# Minibinder variants against a KH-like RNA-binding domain-containing protein

The starting design is a 65-residue minibinder that lays two helices and their connecting loop against a eutherian KH-like RNA-binding domain-containing protein. All structures and binding effects here are computed rather than measured, and may be mistaken.

Target sequence: MSTLGKKAWWTLPANFHSPLVFYMEEDQEKHIFGHGDTYLHCIELHSHILIQLEPWFTATGQTQVTVVGPQRARQWLLAMIQSVGSQNSYYKSQGLEMLKNVRSQPLTSGDLAGNTMVEPDTGHQNE

Starting design: PPPPSTPREAMRAVLYPMWDAVHEQLVETPREIDADGERQGPPALRREQRRLLTELLGLQERIKQ

Structure prediction before any mutation:
Amino acid sequence: MSTLGKKAWWTLPANFHSPLVFYMEEDQEKHIFGHGDTYLHCIELHSHILIQLEPWFTATGQTQVTVVGPQRARQWLLAMIQSVGSQNSYYKSQGLEMLKNVRSQPLTSGDLAGNTMVEPDTGHQNE
Amino acid sequence: PPPPSTPREAMRAVLYPMWDAVHEQLVETPREIDADGERQGPPALRREQRRLLTELLGLQERIKQ
């Protein structure tokens, strides 16, 4: 069982105990994770999480997203997705930059320190 | 290990080893991308990883109850 330096986060059972659950529209899911989940694995590795997508979970066709991993990593992903979907162009541009960055490179401890801008109208699943 | 004394404890005594076994299988699935981001694993292994995660989360929900 091989790990890189520190134990990989998924070897720690505690990182599975408090999943973050939220819902995405199908077109938002494809925008974030790519057609055929092209970016899903890369985003998981770079943001230090695992993501379960359950399409057509709601009667209206929304995908249920379940995220496990360290708390700050789970919150970072939610903040990025909420920002990309924001109607506010400032938050949307910040979210698109977050998305580009996580697709191209691993998040650092500084990225996960909780300095993520989040629009105030995130009414559920915000822990 | 102490014997279970309630139905909830008896259920957890069954569920914890199952959770551990699924978690061990999940840990063993290929997951890392090299520095160039090119290792994604075959689709069948990614599908197995997804299946194991779903099973793990289901077991965990029942343990929490």
């Amino acid at each position: 069982m091989s790990t890189l330096g520190k134990k990989a986060w998924w070897t720690l059972p505690a990182n599975f105990h408090s999943p973050l659950v939220f819902y995405m529209e199908e077109d938002q899911e494809k925008h974030i994770f790519g057609h055929g989940d092209t970016y899903l694995h890369c985003i998981e590795l770079h943001s230090h999480i695992l993501i379960q997508l359950e399409p057509w979970f709601t009667a209206t066709g929304q995908t249920q997203v379940t995220v496990v991993g360290p708390q700050r990593a789970r919150q970072w992903l939610l903040a990025m997705i909420q920002s990309v979907g924001s109607q506010n162009s400032y938050y949307k541009s910040q979210g698109l930059e977050m998305l580009k960055n996580v697709r191209s490179q691993p998040l650092t401890s500084g990225d996960l320190a909780g300095n993520t801008m989040v629009e105030p109208d995130t009414g559920h699943q915000n822990e | 290990p102490p014997p279970p004394s309630t139905p909830r404890e008896a259920m957890r005594a069954v569920l914890y080893p199952m959770w551990d076994a699924v978690h061990e299988q999940l840990v063993e699935t290929p997951r890392e991308i090299d520095a160039d981001g090119e290792r994604q694993g075959p689709p069948a292994l990614r599908r197995e990883q997804r299946r194991l995660l779903t099973e793990l989360l289901g077991l965990q929900e029942r343990i929490k109850q």

Binder helix 1 covers target Trp10, Thr11, Pro13 and Phe16, and the loop passes target His41. Helix 2 runs from target Glu44 across Leu50 and Gln52 to Phe16 and His17. Each mutant is made from, and compared with, the best binder so far, called the incumbent.

## The connecting loop and its flanking helices

The first mutation, p.Gly41Pro, replaces a loop glycine that has no stable target contact. In its presence, predicted binding appears greatly diminished. The mutant cannot be placed reliably on the target. Proline restricts the backbone, which this version of the binder may accommodate poorly.

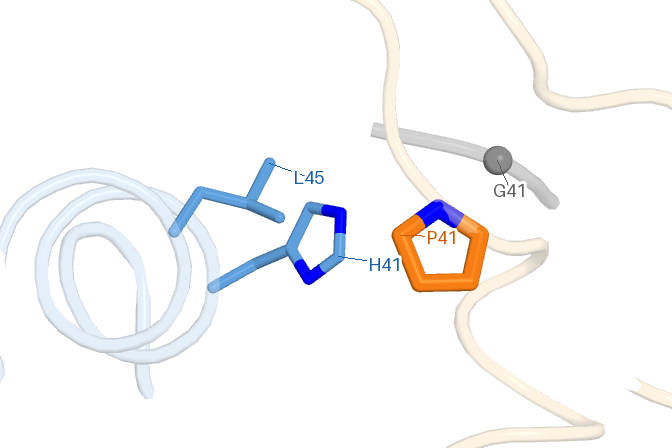
Binder p.Gly41Pro overlaid on the incumbent's pose near target His41 and Leu45, with the old side chain gray, the new one orange and target residues blue. In every panel, a dashed line is a polar contact in that particular model; the discussion ignores those that don't recur across predictions.

The neighboring p.Gln40Leu changes a glutamine that rests against target His41. It appears strongly detrimental to modelled binding. No dependable complex emerges, possibly because leucine lacks the amide that lets glutamine hydrogen-bond with water or nearby polar groups.

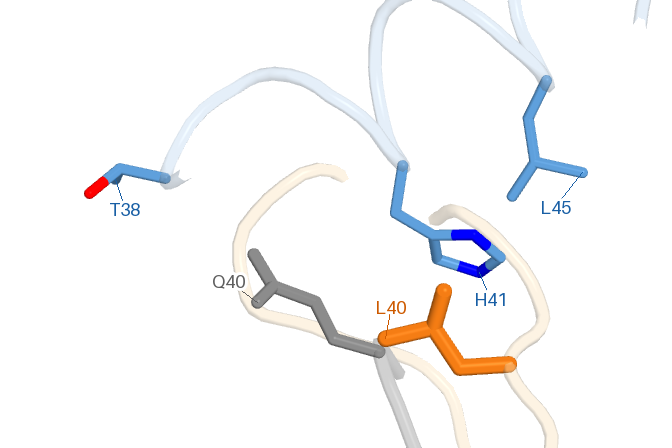
Binder p.Gln40Leu on the incumbent's pose, with target Thr38, His41 and Leu45.

In helix 2, p.Arg50Thr replaces an arginine that lies against target Leu40 and forms a salt bridge with Glu44. The mutation is predicted to weaken binding severely. The binding mode becomes uncertain, and a short, neutral threonine presumably supplies neither the reach nor the charge of arginine.

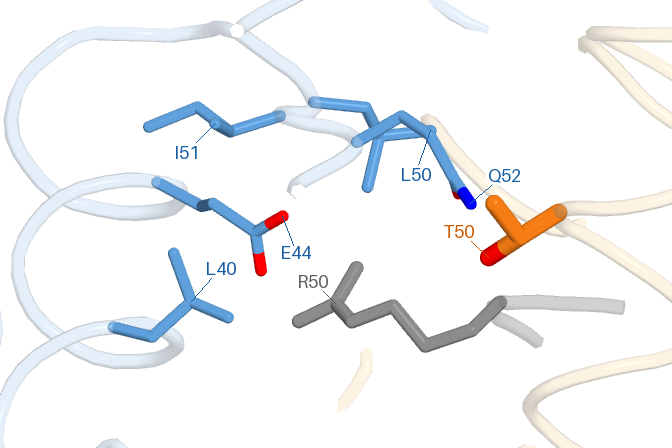
Binder p.Arg50Thr on the incumbent's pose, with target Leu40 and Glu44.

In helix 1, p.Leu26Val shortens a side chain that touches target Phe16. This seems to hurt predicted binding considerably. No clear placement results. Valine may fall short of the ring, and its β-branching is also less favorable in a helix.

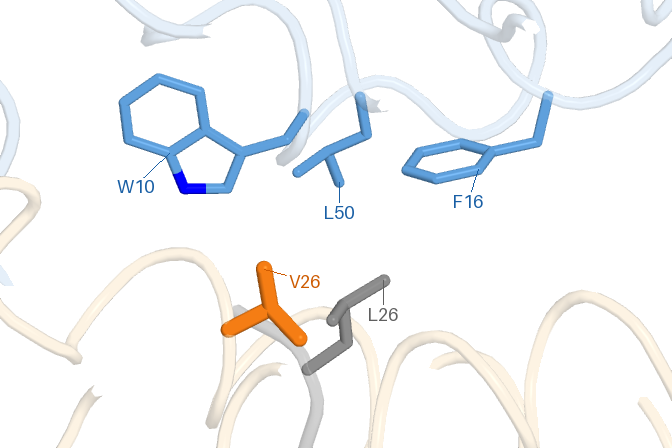
Binder p.Leu26Val on the incumbent's pose, with target Trp10, Phe16 and Leu50.

The mutation p.Arg31Leu removes an arginine that leans on target Trp10 and hydrogen-bonds to the backbone of Glu44 and Ile49. With it installed, the design is expected to prove a far inferior binder. Its contacts are unresolved, but leucine's side chain cannot donate hydrogen bonds, a likely source of the loss.

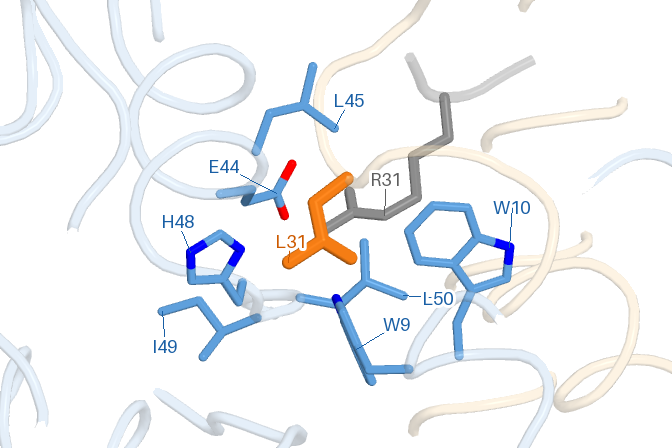
Binder p.Arg31Leu on the incumbent's pose, with target Trp10, Glu44 and Ile49.

## Around target Phe16, Trp10 and Glu44

Binder Leu56 also touches target Phe16, and p.Leu56Glu makes this position acidic. In its presence, computed binding appears sharply diminished. The complex is poorly defined, consistent with the cost of stripping water from a carboxylate beside a nonpolar ring.

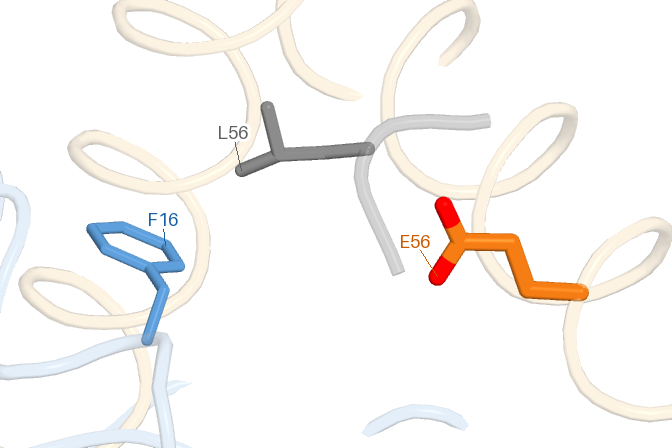
Binder p.Leu56Glu on the incumbent's pose, with target Phe16.

One turn along, p.Gln60Val replaces a glutamine that hydrogen-bonds to the backbone of target Phe16. It appears highly detrimental to predicted binding. No trustworthy arrangement is found, perhaps because valine has no polar group with which to keep that bond.

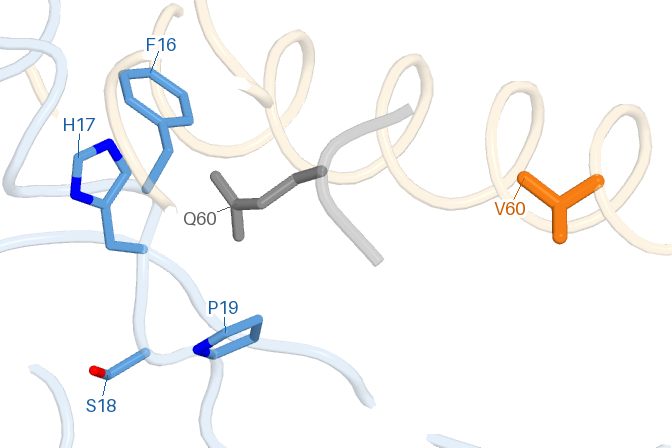
Binder p.Gln60Val on the incumbent's pose, with target Phe16, His17 and Pro19.

The mutation p.Gln60Tyr exchanges the same backbone-bonding glutamine for an aromatic residue. It is predicted to weaken binding greatly. Placement is again doubtful. Tyrosine can form hydrogen bonds, but its rigid ring probably cannot put the hydroxyl where the amide sits.

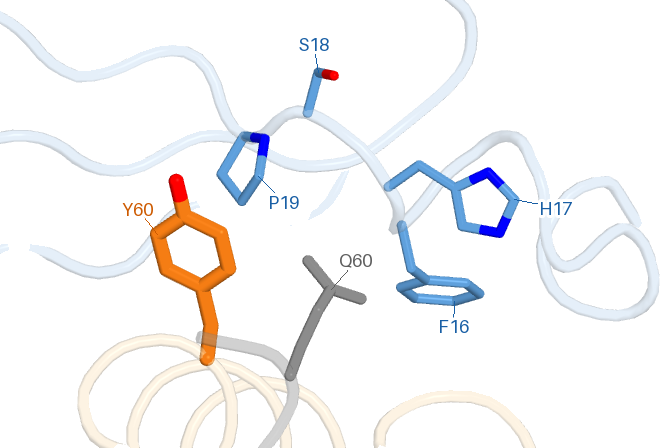
Binder p.Gln60Tyr, with target Phe16, His17 and Pro19.

Back in helix 1, p.Arg31Tyr puts a ring in place of the arginine that contacts target Trp10 and the Glu44 and Ile49 backbone. This seems to hurt modelled binding badly. The mutant has no convincing pose. Together with the leucine result, this suggests that hydrophobic bulk cannot stand in for the guanidinium group in this design.

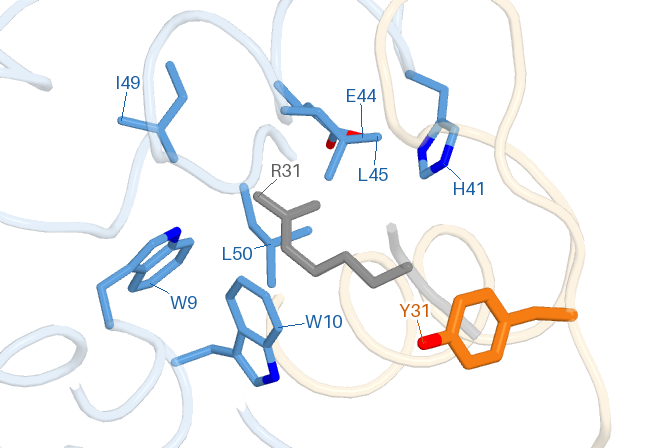
Binder p.Arg31Tyr on the incumbent's pose, with target Trp10, Glu44 and Ile49.

The mutation p.His23Phe alters a histidine that nestles among target Thr11, Pro13 and Phe16 and hydrogen-bonds to the Trp10 backbone. With it installed, the binder is expected to be much inferior. No reliable contacts can be assigned. Phenylalanine keeps a ring but lacks the nitrogens, so the missing hydrogen bond may be responsible.

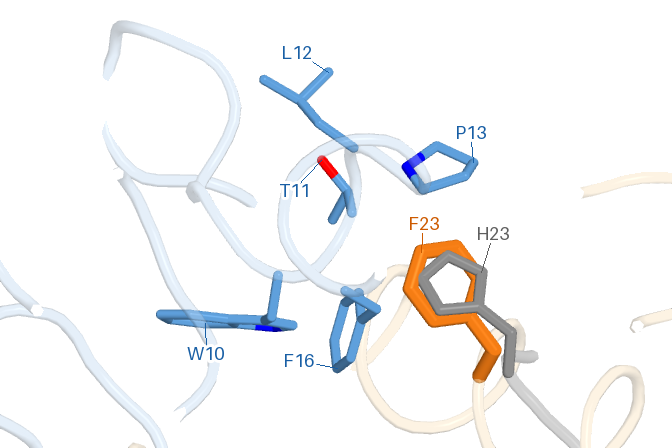
Binder p.His23Phe on the incumbent's pose, with target Trp10, Thr11, Pro13 and Phe16.

With p.Arg50Glu, the binder residue that touches target Leu40 and pairs with Glu44 changes sign. Predicted binding appears greatly diminished. The geometry is uncertain, and although repulsion from target Glu44 may contribute, the threonine result suggests that losing arginine is costly in itself.

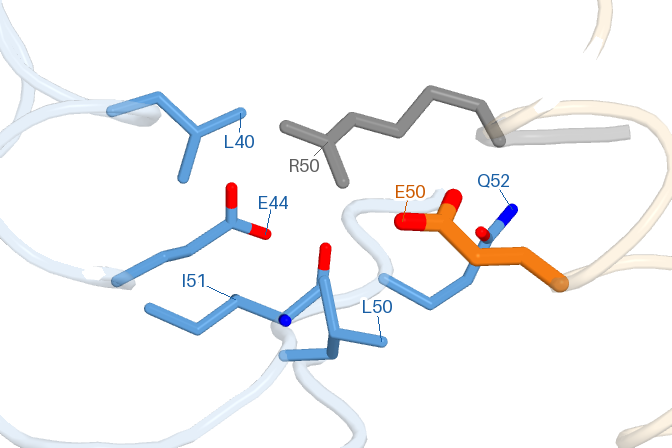
Binder p.Arg50Glu on the incumbent's pose, with target Leu40 and Glu44.

## Beside target His17 and His41

Near the end of helix 2, p.Lys64Asn replaces a lysine that hydrogen-bonds to the backbone of target His17. It appears beneficial to predicted binding, and this mutant succeeds the starting design as the incumbent. Asparagine keeps the bond, while binder Gln60 moves its own from the backbone of target Phe16 to that of His17 and gains contact with Pro19. The shorter side chain may let this end of the helix sit more snugly.

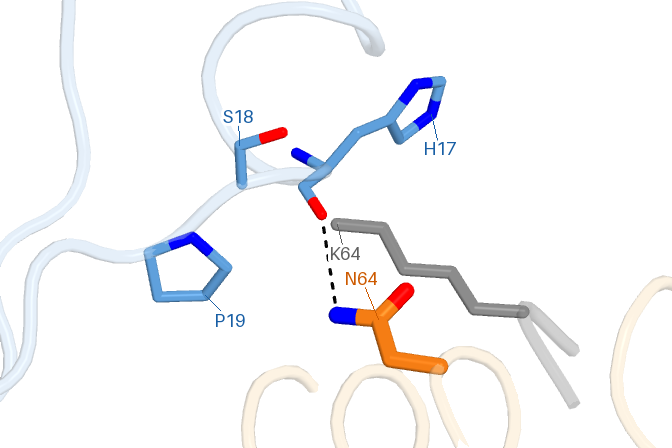
Binder p.Lys64Asn, with target His17, Ser18 and Pro19.

On this background, p.Gly41Pro again replaces the loop glycine, which still lacks a steady partner. It is predicted to strengthen binding and is carried forward with p.Lys64Asn. The proline rests against target His41 and may also stiffen the loop in a useful shape. The contacts do not explain why the same mutation fares so differently in the starting design.

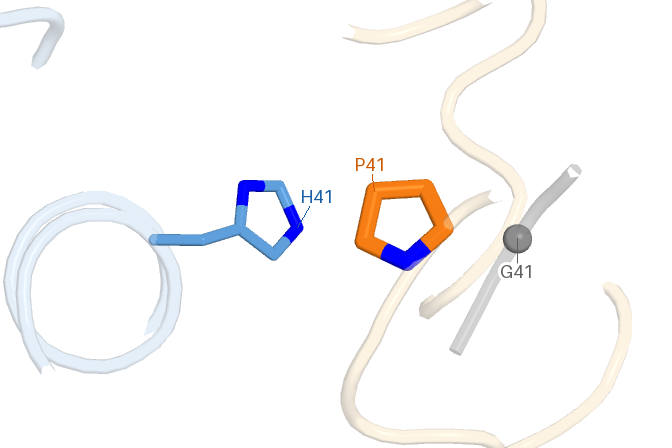
Binder p.Gly41Pro, with target His41.

## The target's strands and the surrounding surface

The mutation p.Leu57Arg changes a helix 2 leucine that now touches target Pro19, Gln52 and Thr66. It seems to hurt computed binding severely. No well-defined complex remains, probably because a long, charged side chain fits poorly where compact leucine meets the target's strands.

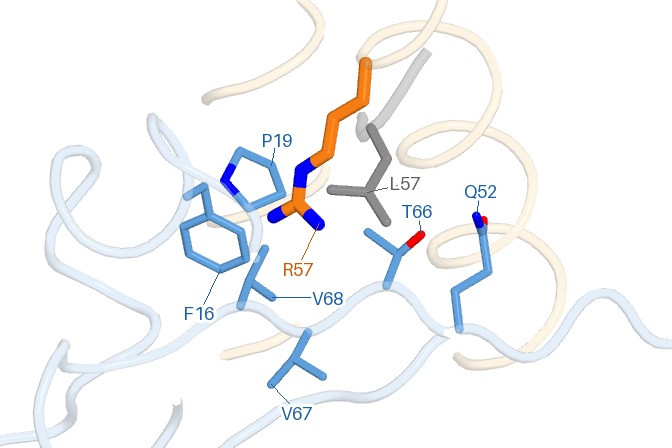
Binder p.Leu57Arg on the incumbent's pose, with target Pro19, Gln52, Thr66 and Val68.

Next, p.His23Phe is made in the doubly mutated incumbent, where histidine retains its bond to the target Trp10 backbone and its contacts with Thr11, Pro13 and Phe16. The mutant is expected to prove a far inferior binder. It cannot be positioned with confidence, suggesting that this interface still depends on the hydrogen bond.

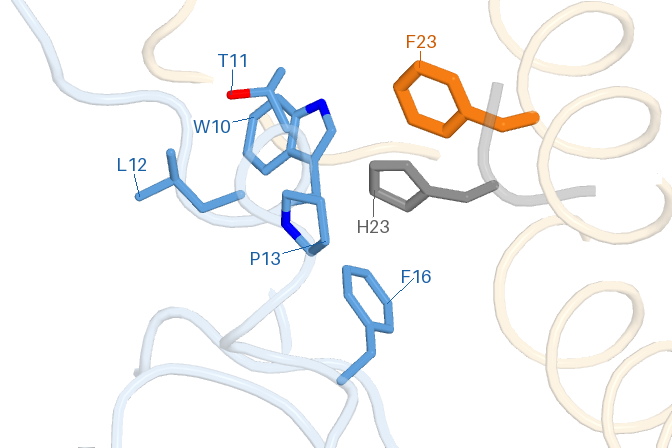
Binder p.His23Phe overlaid on the incumbent's pose, with target Trp10, Pro13 and Phe16.

In helix 2, p.Gln49Ala trims a glutamine that touches target Leu50 in the starting design but has no persistent contact in the incumbent. In its presence, modelled binding appears much diminished. The pose is indeterminate, and direct contacts do not account for the loss.

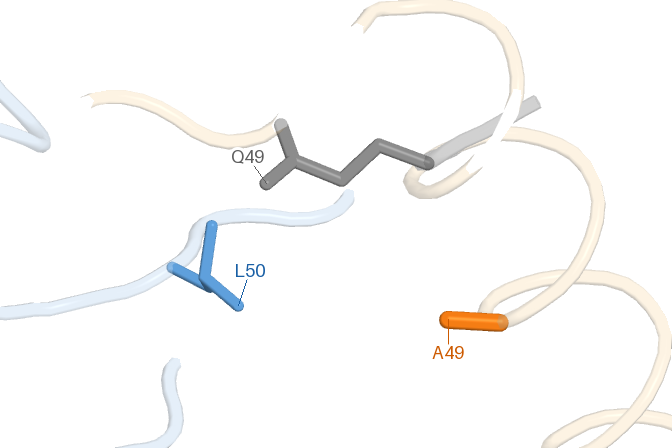
Binder p.Gln49Ala on the incumbent's pose, with target Leu50.

The loop mutation p.Arg39Ala removes an arginine that only grazes target His41. It appears strongly detrimental to predicted binding. No credible placement emerges. So slight a contact explains little, though loop shape or overall charge could be involved.

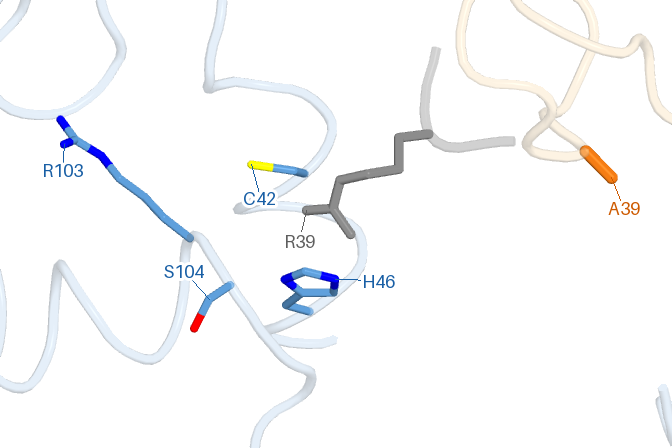
Binder p.Arg39Ala on the incumbent's pose, with target Cys42, His46, Arg103 and Ser104.

## Helix 1 along target Trp10

The mutation p.Pro30Leu replaces a proline within helix 1 that makes no lasting target contact. It is predicted to strengthen binding greatly and joins the two retained mutations in the incumbent. Leucine lies against target Trp10 and Leu50, and the binder shifts. Binder Asp34 now meets target Trp10, binder Glu38 meets target Leu45, and the backbone of binder Gly37 hydrogen-bonds to target His41.

In exchange, binder Arg50 gives up its salt bridge with target Glu44 and a hydrogen bond to the Ile51 backbone, and binder Leu57 leaves target Gln52. Leucine plausibly helps in two ways, covering a hydrophobic patch and restoring the backbone NH that a regular helix needs. This mutant does not separate the two effects.

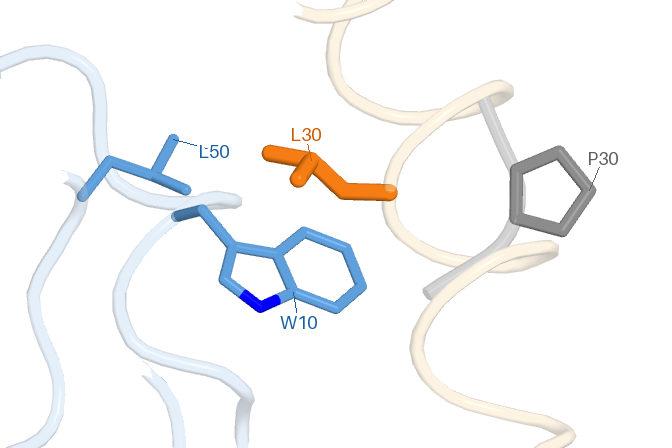
Binder p.Pro30Leu, with the previous binder laid onto the new pose beside target Trp10 and Leu50.

In the shifted complex, p.His23Phe again replaces the histidine that bonds to the target Trp10 backbone and touches Thr11, Pro13 and Phe16. Here it seems roughly neutral for predicted binding, and the incumbent keeps histidine. Phenylalanine preserves the packing without the hydrogen bond. The interface formed with binder Leu30 may be secure enough to spare a bond that the earlier designs appear to need.

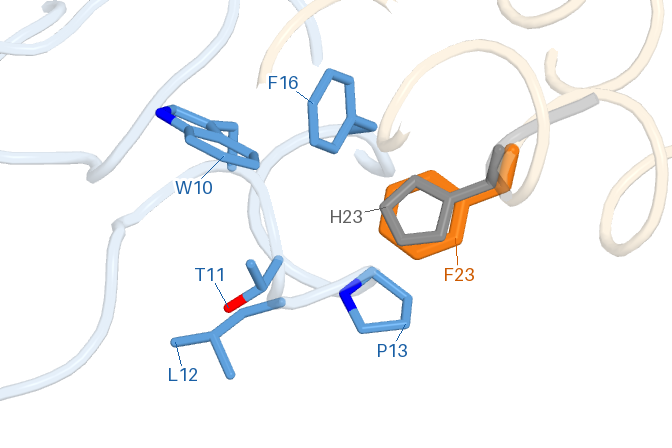
Binder p.His23Phe, with target Trp10, Thr11, Pro13 and Phe16.

## The interface as a whole

The best design overall is p.Pro30Leu + p.Gly41Pro + p.Lys64Asn. It has a confidently modelled interface and is predicted to bind far better than the starting design.

Final design: PPPPSTPREAMRAVLYPMWDAVHEQLVETLREIDADGERQPPPALRREQRRLLTELLGLQERINQ

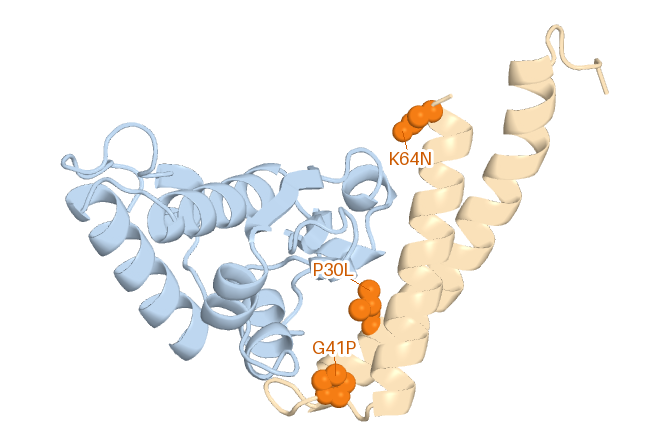
The final complex, with the target pale blue, the binder pale orange and the side chains of p.Pro30Leu + p.Gly41Pro + p.Lys64Asn as orange spheres.

The predictions favor a binder that covers the target's hydrophobic surface with both helices. Binder Trp19, His23, Leu26, Leu53 and Leu56 surround target Phe16, while binder Val27 and Leu30 cover target Trp10. Binder Leu30, Leu53 and Leu57 extend this nonpolar face over target Leu50 and Val68. Leucine is preferred to valine at binder position 26, to proline at 30, and to the charged residues tried at 56 and 57.

Around that core, the predictions favor binder amides at 40, 60 and 64, and proline at 41 once Asn64 is present. Arginines suit the target's acidic residues: in the final pose, binder Arg46 pairs with target Glu44 and binder Arg50 with target Asp37. Histidine is the safer choice at binder position 23, where phenylalanine is tolerated only after Leu30 is in place. The predictions also argue against casually replacing binder Arg31, Arg39 or Gln49, whose side chains show no steady target contact in the final complex but whose substitution in earlier designs is very costly to computed binding.